Engineer: The target is bacteriohemerythrin from Desulfocurvus, possibly a single domain of it: MPRIEWNDSLKLGVAKLDKQHEKLVGLMNDLFDACTQGRGADVVEEAIFEAHDYIDYHFTSEQRLMEEYEYPDLGEHVDEHDDYIVQAADDFAVLREGAGDEAREVLERLTGWWVEHIGGPDRGLADFLRAQGLK

The starting binder is a nanobody of 120 residues: QVQLQESGGGLVQPGGSLRLSCAASGSIDSNTNFGWYRQTPGNQRELVATIYSYGLERYADSLKGRFTISRENAENTVYLQMNSLKPEDTAIYYCKYYTNRYYDDAAEYWGQGTQVTVSS

This is the structural model for those sequences.
């Protein structure tokens, strides 16, 4: 399973979102490394809680921006966040149990979602925010 | 601005069970975390369990399988189910509420504690 390479193709042109997305990519890569390098259960657990904590912060920050600017697709965007959270909780549980062969599939799901979400729904949000004057 | 009220402590025999409750009131944020800590005389508070805003749970290694944290989101209440209690579980149990550390206004609050005593 590949690590996510942060690069300009992931930048959306809204500084707050770009900074948070770069941090998220770093945390997803840290989780990938913790699981694949055999670092031990304590290291995997800390990587999971670091990722969880920042995901929560990031989703809340985006939702507050969508509310502040009255983003038309807020409901659909929040639903996608909620769906990820439910799946991620199950995926984190699998990784915490020392998943063996399942770990690769779980890590791919956890990390791959971000590339598609940033490039799709979040780009739509960023385009809207820039049109409102947010840089 | 957050007040925490623990309840459910008391005296119990070894092997018994107790359920602690912690109700939060005041200016409650939606993305909040709760924890239970315990303290014996002369020692620092130690983590028992944390439950995060999205329901992820963390336990002290020595307590896994015996203690379960849960929360009721609509009521801003967190619970600690304690089973198979041992004399070494005797302590004051504190509820902790805290917001995400990445916010500028991150804060934490503690309850006054509830005594759990496991008699011999």
């Amino acid at each position: 399973m590949p690590r996510i390479e942060w690069n300009d193709s992931l930048k959306l042109g809204v500084a707050k979102l770009d900074k948070q997305h770069e941090k998220l990519v770093g945390l997803m890569n840290d989780l990938f490394d913790a699981c694949t390098q055999g670092r031990g259960a304590d290291v995997v657990e800390e990587a999971i809680f670091e990722a969880h904590d920042y995901i929560d912060y990031h989703f809340t920050s985006e939702q507050r921006l969508m509310e502040e600017y009255e983003y038309p697709d807020l409901g659909e965007h929040v639903d996608e966040h909620d769906d990820y959270i439910v799946q991620a909780a199950d995926d984190f549980a699998v990784l915490r149990e020392g998943a063996g062969d399942e770990a690769r599939e779980v890590l791919e799901r956890l990390t791959g979602w971000w590339v598609e979400h940033i490039g799709g729904p979040d780009r739509g949000l960023a385009d809207f925010l820039r049109a409102q004057g947010l840089k | 601005q957050v007040q925490l009220q623990e309840s459910g402590g008391g005296l119990v025999q070894p092997g018994g069970s107790l359920r602690l409750s912690c109700a939060a009131s005041g200016s409650i944020d939606s993305n909040t975390n709760f924890g239970w800590y315990r303290q014996t005389p002369g020692n620092q508070r130690e983590l028992v369990a944390t439950i995060y805003s999205y329901g992820l749970e963390r336990y002290a290694d020595s307590l896994k399988g015996r203690f379960t944290i849960s929360r009721e989101n609509a009521e801003n209440t967190v619970y600690l189910q304690m089973n198979s209690l041992k004399p070494e579980d005797t302590a004051i149990y504190y509820c902790k509420y805290y917001t995400n550390r990445y916010y500028d206004d991150a804060a934490e609050y503690w309850g006054q504690g509830t005594q759990v005593t496991v008699s011999s």

Where does it sit?

Analyst: On a helical surface that mixes acidic side chains, including the target's Glu46, Glu50, Asp53 and Asp56, with aromatic and aliphatic ones, including Phe49, His52, Tyr54, Tyr57 and Ile85. The nanobody meets it through CDR2, at positions 52 to 58, and CDR3, at positions 100 to 103. Numbering is sequential along each chain, without an antibody scheme. Every structure here is computed, and every effect on binding comes from a calculated score rather than an experiment.

Engineer: What happens with Arg58Val in CDR2?

Analyst: Predicted binding is weaker, so the starting design remains the working design. The binder's Arg58 forms a salt bridge with the target's Glu46 and lies against its Phe49. Valine is uncharged and much shorter, so it probably cannot do both jobs. The variant has no reliable pose in which to check that.

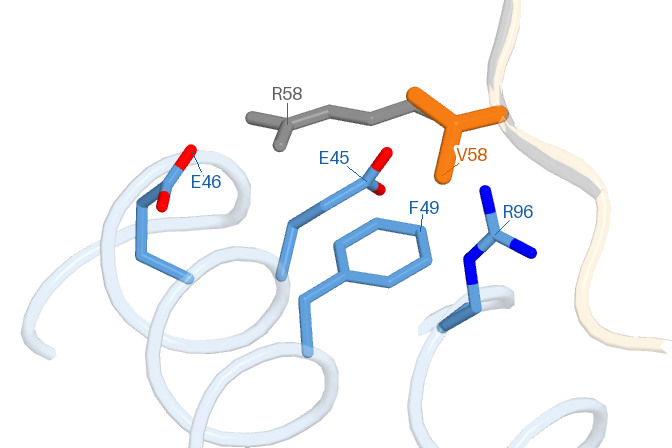
Arg58Val is laid onto the earlier pose near the target's Glu46 and Phe49, with the old side chain gray, the new one orange and target residues blue. In every panel, a dashed line is a polar contact in that particular model; the description keeps to bonds found in a majority of the models.

Engineer: What about Tyr54Phe+Tyr102Phe+Tyr103Lys, across both loops?

Analyst: This variant is superior by the score and becomes the working design. The binder's Phe54 keeps the tyrosine's contacts with the target's Asp56 and Ile85, adds packing against His52 and Ile55, and makes a backbone hydrogen bond to His52. Phe102 covers the target's Asp53, Tyr54 and Tyr57, just as the tyrosine does. Lys103 keeps the target's Tyr57, loses Thr60 and brings its positive charge close to Arg64.

The binder's unedited residues shift too. Asn31 reaches the target's Asp56 and Leu56 reaches Phe92, while Asn100 loses its hydrogen bond to Asp56. Arg101 gives up its salt bridge to the target's Glu50 and gains a hydrogen bond to the Phe49 backbone. With the edits arriving together, this result cannot credit any one of them.

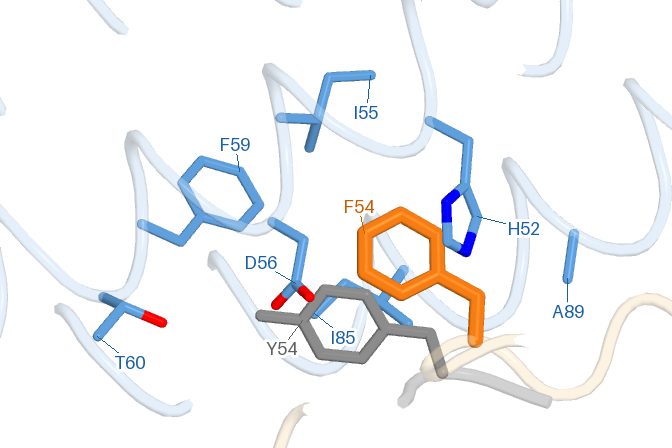
The binder's Tyr54Phe edit is shown with the target's His52, Ile55, Asp56 and Ile85.

Engineer: How does Arg101Asp in CDR3 fare?

Analyst: Predicted affinity decreases sharply. In the working design, the binder's Arg101 forms salt bridges with the target's Glu46 and Asp53, besides its hydrogen bond to the Phe49 backbone. Aspartate would put a negative charge among those carboxylates. No dependable pose emerges, so lost pairing and added repulsion are both inferences.

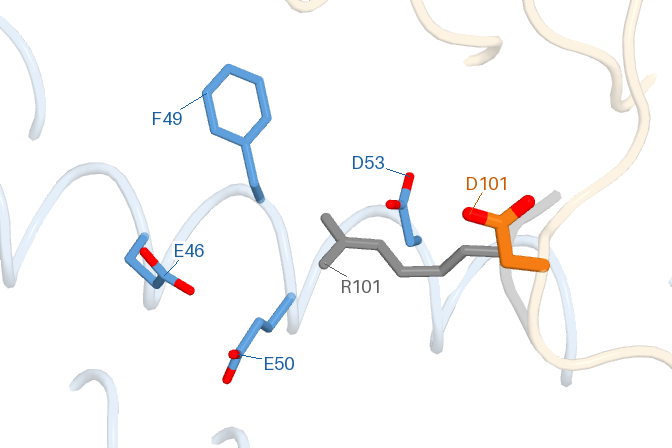
The binder's Arg101Asp edit is shown with the target's Glu46, Phe49, Glu50 and Asp53.

Engineer: And Phe102Tyr, which restores the starting residue?

Analyst: It is inferior by the score, and Phe102 stays. The ring still packs against the target's Asp53, Tyr54 and Tyr57, and the tyrosine adds a hydrogen bond to Glu50. However, the binder's Asn100 and Lys103 both lose the target's Tyr57, with Asn100 now touching Asp53, and Arg101 loses its bond to the Phe49 backbone. Accommodating the hydroxyl may disturb the loop by more than the new hydrogen bond repays.

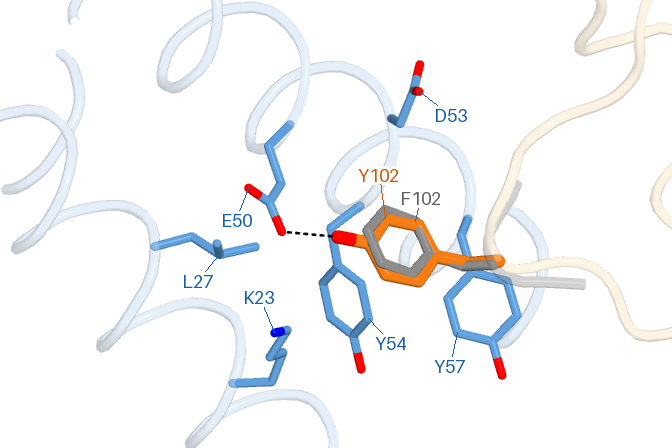
The binder's Phe102Tyr edit is shown with the target's Glu50, Asp53, Tyr54 and Tyr57.

Engineer: What does Phe54Thr+Leu56Asp+Arg58Ser do in CDR2?

Analyst: Predicted binding is much weaker, and the variant cannot be placed with confidence. In the working design, Phe54 rests against the target's His52, Ile55, Asp56 and Ile85, and Leu56 against Phe49, Ala89 and Phe92. Arg58 lies on the target's Phe49 and, in this pose, pairs with Glu45. The edits shrink the ring to a small polar group, put a charge against a hydrophobic patch and remove a salt bridge. Any of these could contribute.

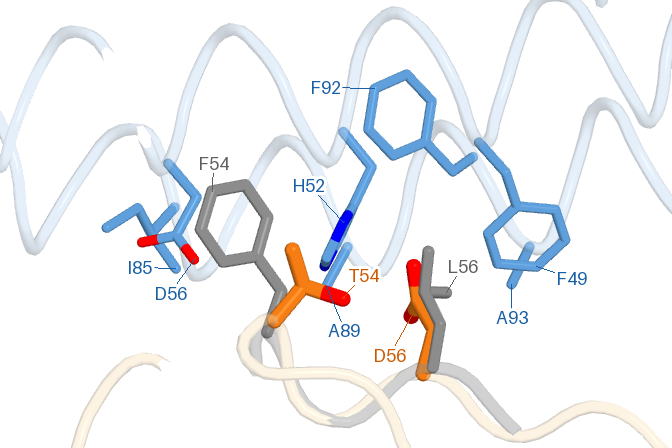
The binder's Phe54Thr and Leu56Asp edits are laid onto the earlier pose beside the target's Phe49, His52, Ile85 and Phe92.

Engineer: What is the effect of Arg101Leu?

Analyst: A large decrease in predicted affinity, again without a trustworthy pose. Leucine offers hydrocarbon for packing, but it cannot replace the arginine's salt bridges to the target's Glu46 and Asp53. Since a neutral residue also fares badly, repulsion need not be the whole explanation for aspartate. The long, positively charged side chain itself seems to matter.

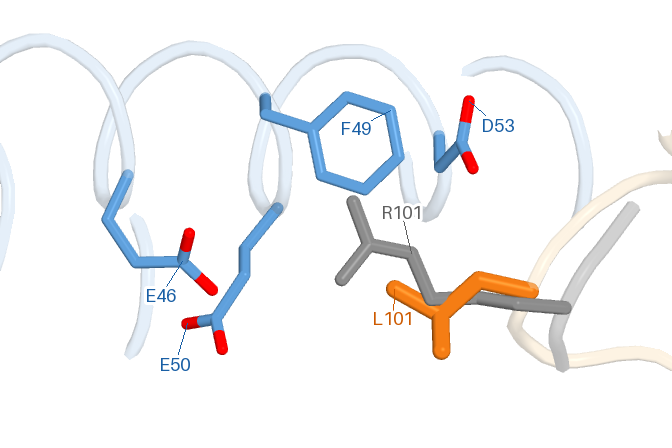
The binder's Arg101Leu edit is shown with the target's Glu46, Phe49, Glu50 and Asp53.

Engineer: How about Glu57Asp+Arg58Asn+Phe102His?

Analyst: That variant is far inferior by the score, and its placement is uncertain. The binder's Glu57 meets the target's Arg96 through a backbone hydrogen bond, which aspartate might preserve. Asn58 lacks the charge to pair with the target's Glu45, and His102 offers a smaller, more polar ring to its Tyr54 and Tyr57. The loss of Arg58 is a plausible contributor, given the valine result, but these effects cannot be separated.

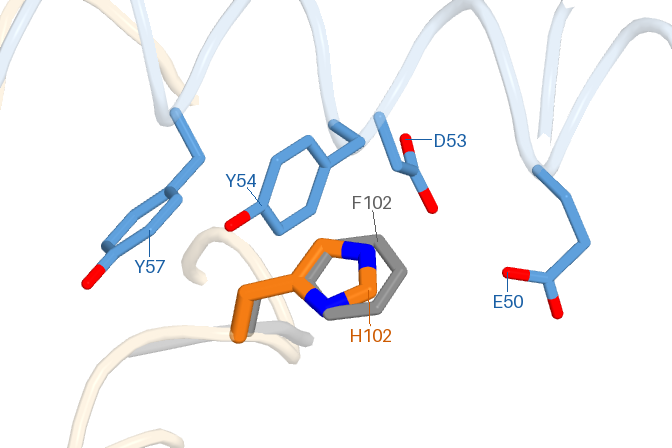
The binder's Phe102His edit is shown with the target's Glu50, Asp53, Tyr54 and Tyr57.

Engineer: What happens with Tyr52Trp in CDR2?

Analyst: Predicted binding is essentially unchanged, and the working design keeps Tyr52. Tryptophan retains the tyrosine's packing against the target's Phe49 and His52 and extends to Asp53. The binder's Asn31 gains a hydrogen bond to the target's Asp56 and Asn100 touches Asp53, while Arg101 loses its bond to the Phe49 backbone. There appears to be room for a larger ring, but no net reward.

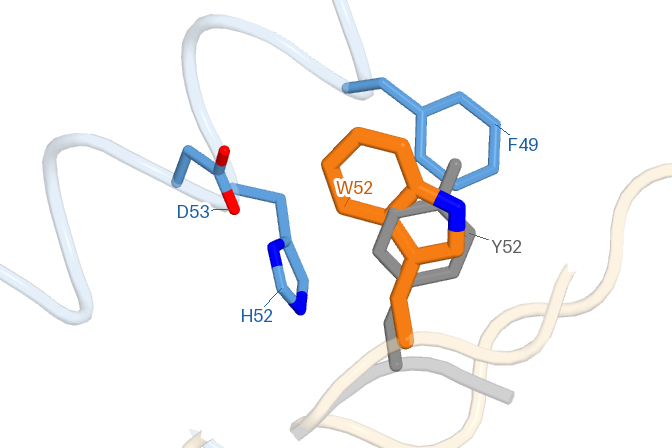
The binder's Tyr52Trp edit is shown with the target's Phe49, His52 and Asp53.

Engineer: And Ser53Thr+Phe54Tyr+Arg101Tyr?

Analyst: Predicted affinity decreases greatly, and no reliable pose is available. The binder's Ser53 hydrogen-bonds to the target's Asp56, and threonine keeps a hydroxyl while adding a methyl group. Position 54 regains a hydroxyl near the target's Ile55 and Ile85, and position 101 loses the charge that pairs with Glu46 and Asp53. The result fits the other Arg101 replacements, although it isolates none of the edits.

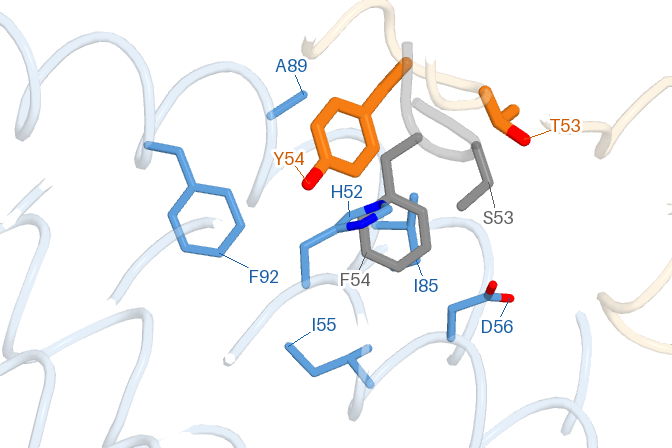
The binder's Phe54Tyr and Ser53Thr edits are shown with the target's His52, Ile55, Asp56 and Ile85.

Engineer: What does Phe54Tyr do alone?

Analyst: It makes predicted binding much weaker, so Phe54 stays. The tyrosine still touches the target's His52, Asp56 and Ile85, and both it and the binder's Asn100 gain hydrogen bonds to Asp56. But the Ile55 packing and the backbone bond to the target's His52 disappear, and the binder's Leu56 loses Phe92. The hydroxyl probably keeps the ring from settling into this partly hydrophobic spot, with consequences for the rest of CDR2.

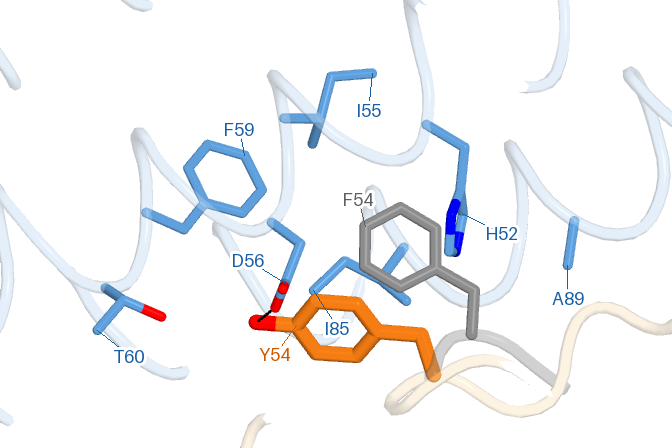
The binder's Phe54Tyr edit is shown with the target's His52, Ile55, Asp56 and Ile85.

Engineer: How does Lys103Asp in CDR3 compare?

Analyst: Predicted affinity increases, and this variant becomes the working design. The binder's Lys103 touches the target's Tyr57 but sits near the like-charged Arg64. Aspartate gives up that packing and forms a salt bridge with Arg64. Turning repulsion into attraction is the likely benefit: although the site is largely acidic, this position faces a positive neighbor.

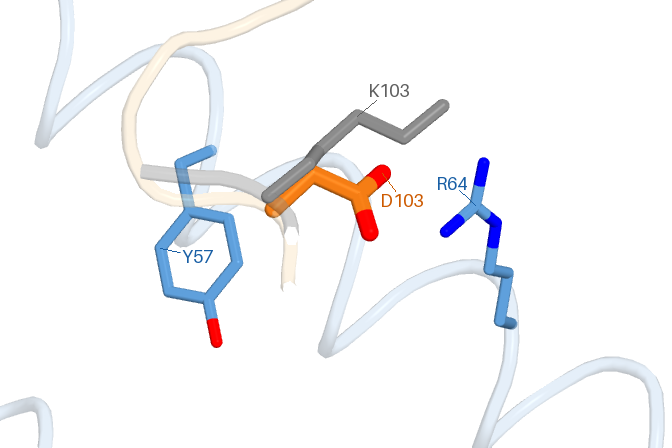
The binder's Lys103Asp edit is shown with the target's Tyr57 and Arg64.

Engineer: What about Arg58Gly?

Analyst: By the score, it is far inferior to the working design. The binder's Arg58, paired here with the target's Glu46, also lies against Phe49. Glycine loses both contacts and merely grazes Arg96. The binder's Arg101 picks up the target's Glu46, Phe102 reaches Glu50 and Asn100 touches Asp53, evidently without making up the loss. As with valine, the result suggests that position 58 needs the arginine's reach and charge.

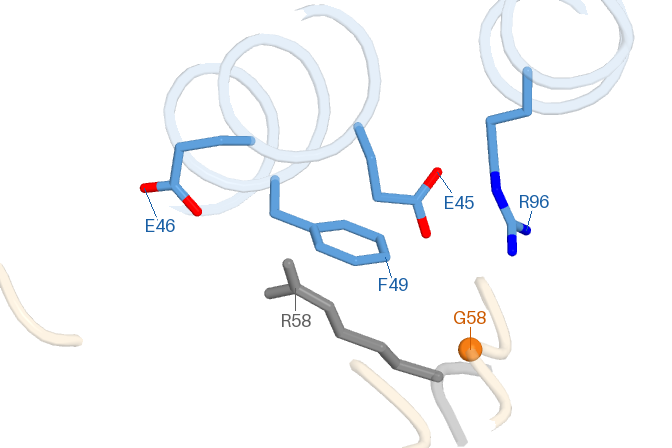
The binder's Arg58Gly edit is shown with the target's Glu45, Glu46, Phe49 and Arg96.

Engineer: What is the outcome of Phe102Asn?

Analyst: Much weaker predicted binding, with no dependable pose. The binder's Phe102 spreads across the target's Asp53, Tyr54 and Tyr57, and a small polar amide is unlikely to cover that surface. Together with the milder setback from tyrosine, this suggests that the position favors a broad, nonpolar ring.

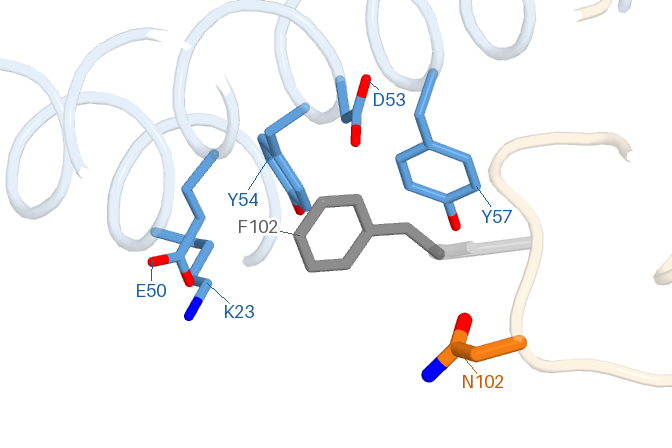
The binder's Phe102Asn edit is laid onto the earlier pose beside the target's Asp53, Tyr54 and Tyr57.

Engineer: And Phe54Tyr, now that Asp103 is in place?

Analyst: Predicted affinity again decreases sharply, and the working design stands. The tyrosine packs against the target's Asp56 and Ile85 but loses Ile55 and all contact with His52. Once more, the binder's Asn100 gains a hydrogen bond to the target's Asp56 while Leu56 loses Phe92. The repeated pattern supports the idea that the hydroxyl interferes with how CDR2 sits.

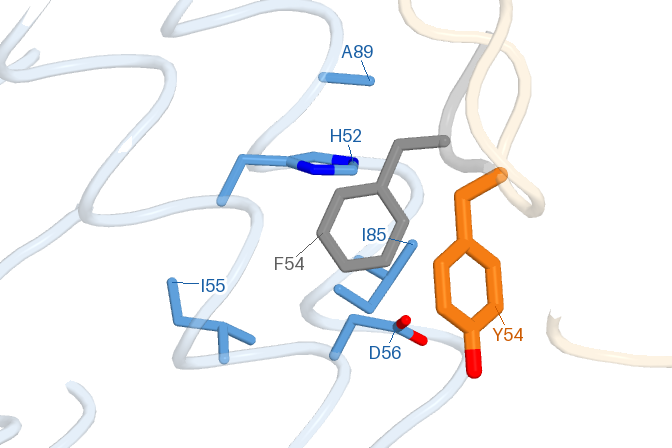
The binder's Phe54Tyr edit is shown with the target's His52, Ile55, Asp56 and Ile85.

Engineer: What does Tyr52Arg do?

Analyst: Predicted binding is stronger, making this the working design. Arginine preserves the tyrosine's packing against the target's Phe49 and His52 and adds a salt bridge to Asp53, which the binder's Asn100 now also packs against. Tryptophan reaches the same aspartate without a gain, so the positive charge probably makes the difference.

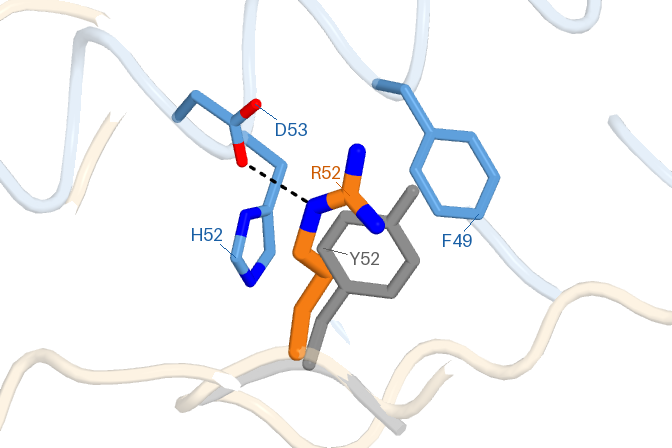
The binder's Tyr52Arg edit is shown with the target's Phe49, His52 and Asp53.

Engineer: Which design is best overall?

Analyst: The one carrying Tyr52Arg+Tyr54Phe+Tyr102Phe+Tyr103Asp relative to the start. It is far superior to the starting design by the score, and its interface is predicted with confidence. Its sequence is: QVQLQESGGGLVQPGGSLRLSCAASGSIDSNTNFGWYRQTPGNQRELVATIRSFGLERYADSLKGRFTISRENAENTVYLQMNSLKPEDTAIYYCKYYTNRFDDDAAEYWGQGTQVTVSS

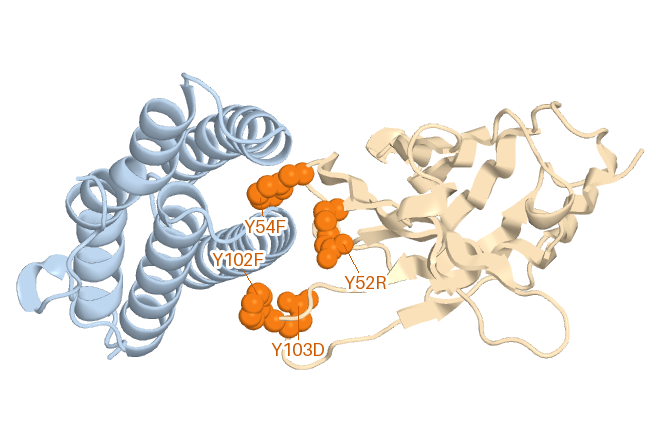
The final complex shows the target in pale blue and the binder in pale orange, with side chains that differ from the start as orange spheres.

Engineer: So what does this target want from a binder?

Analyst: The predictions favor long, positive side chains facing its acidic residues: the binder's Arg52 and Arg101 at the target's Asp53, and Arg58 at Glu45 or Glu46. Arg52 and Arg58 also pack against the target's Phe49. Phenylalanine is favored at binder position 54, against the target's His52, Ile55 and Ile85, and at 102, against its Tyr54 and Tyr57.

Aspartate is preferred over lysine at binder position 103, near the target's Arg64, although that salt bridge is not evident in the final pose. The binder's Ser53, Glu57 and Asn100 supply hydrogen bonds and Leu56 supplies hydrophobic packing, but none is tested alone.

The predictions argue against removing Arg58 or Arg101, putting a small polar residue at 102, or adding a hydroxyl to either phenylalanine, even when it brings a new hydrogen bond.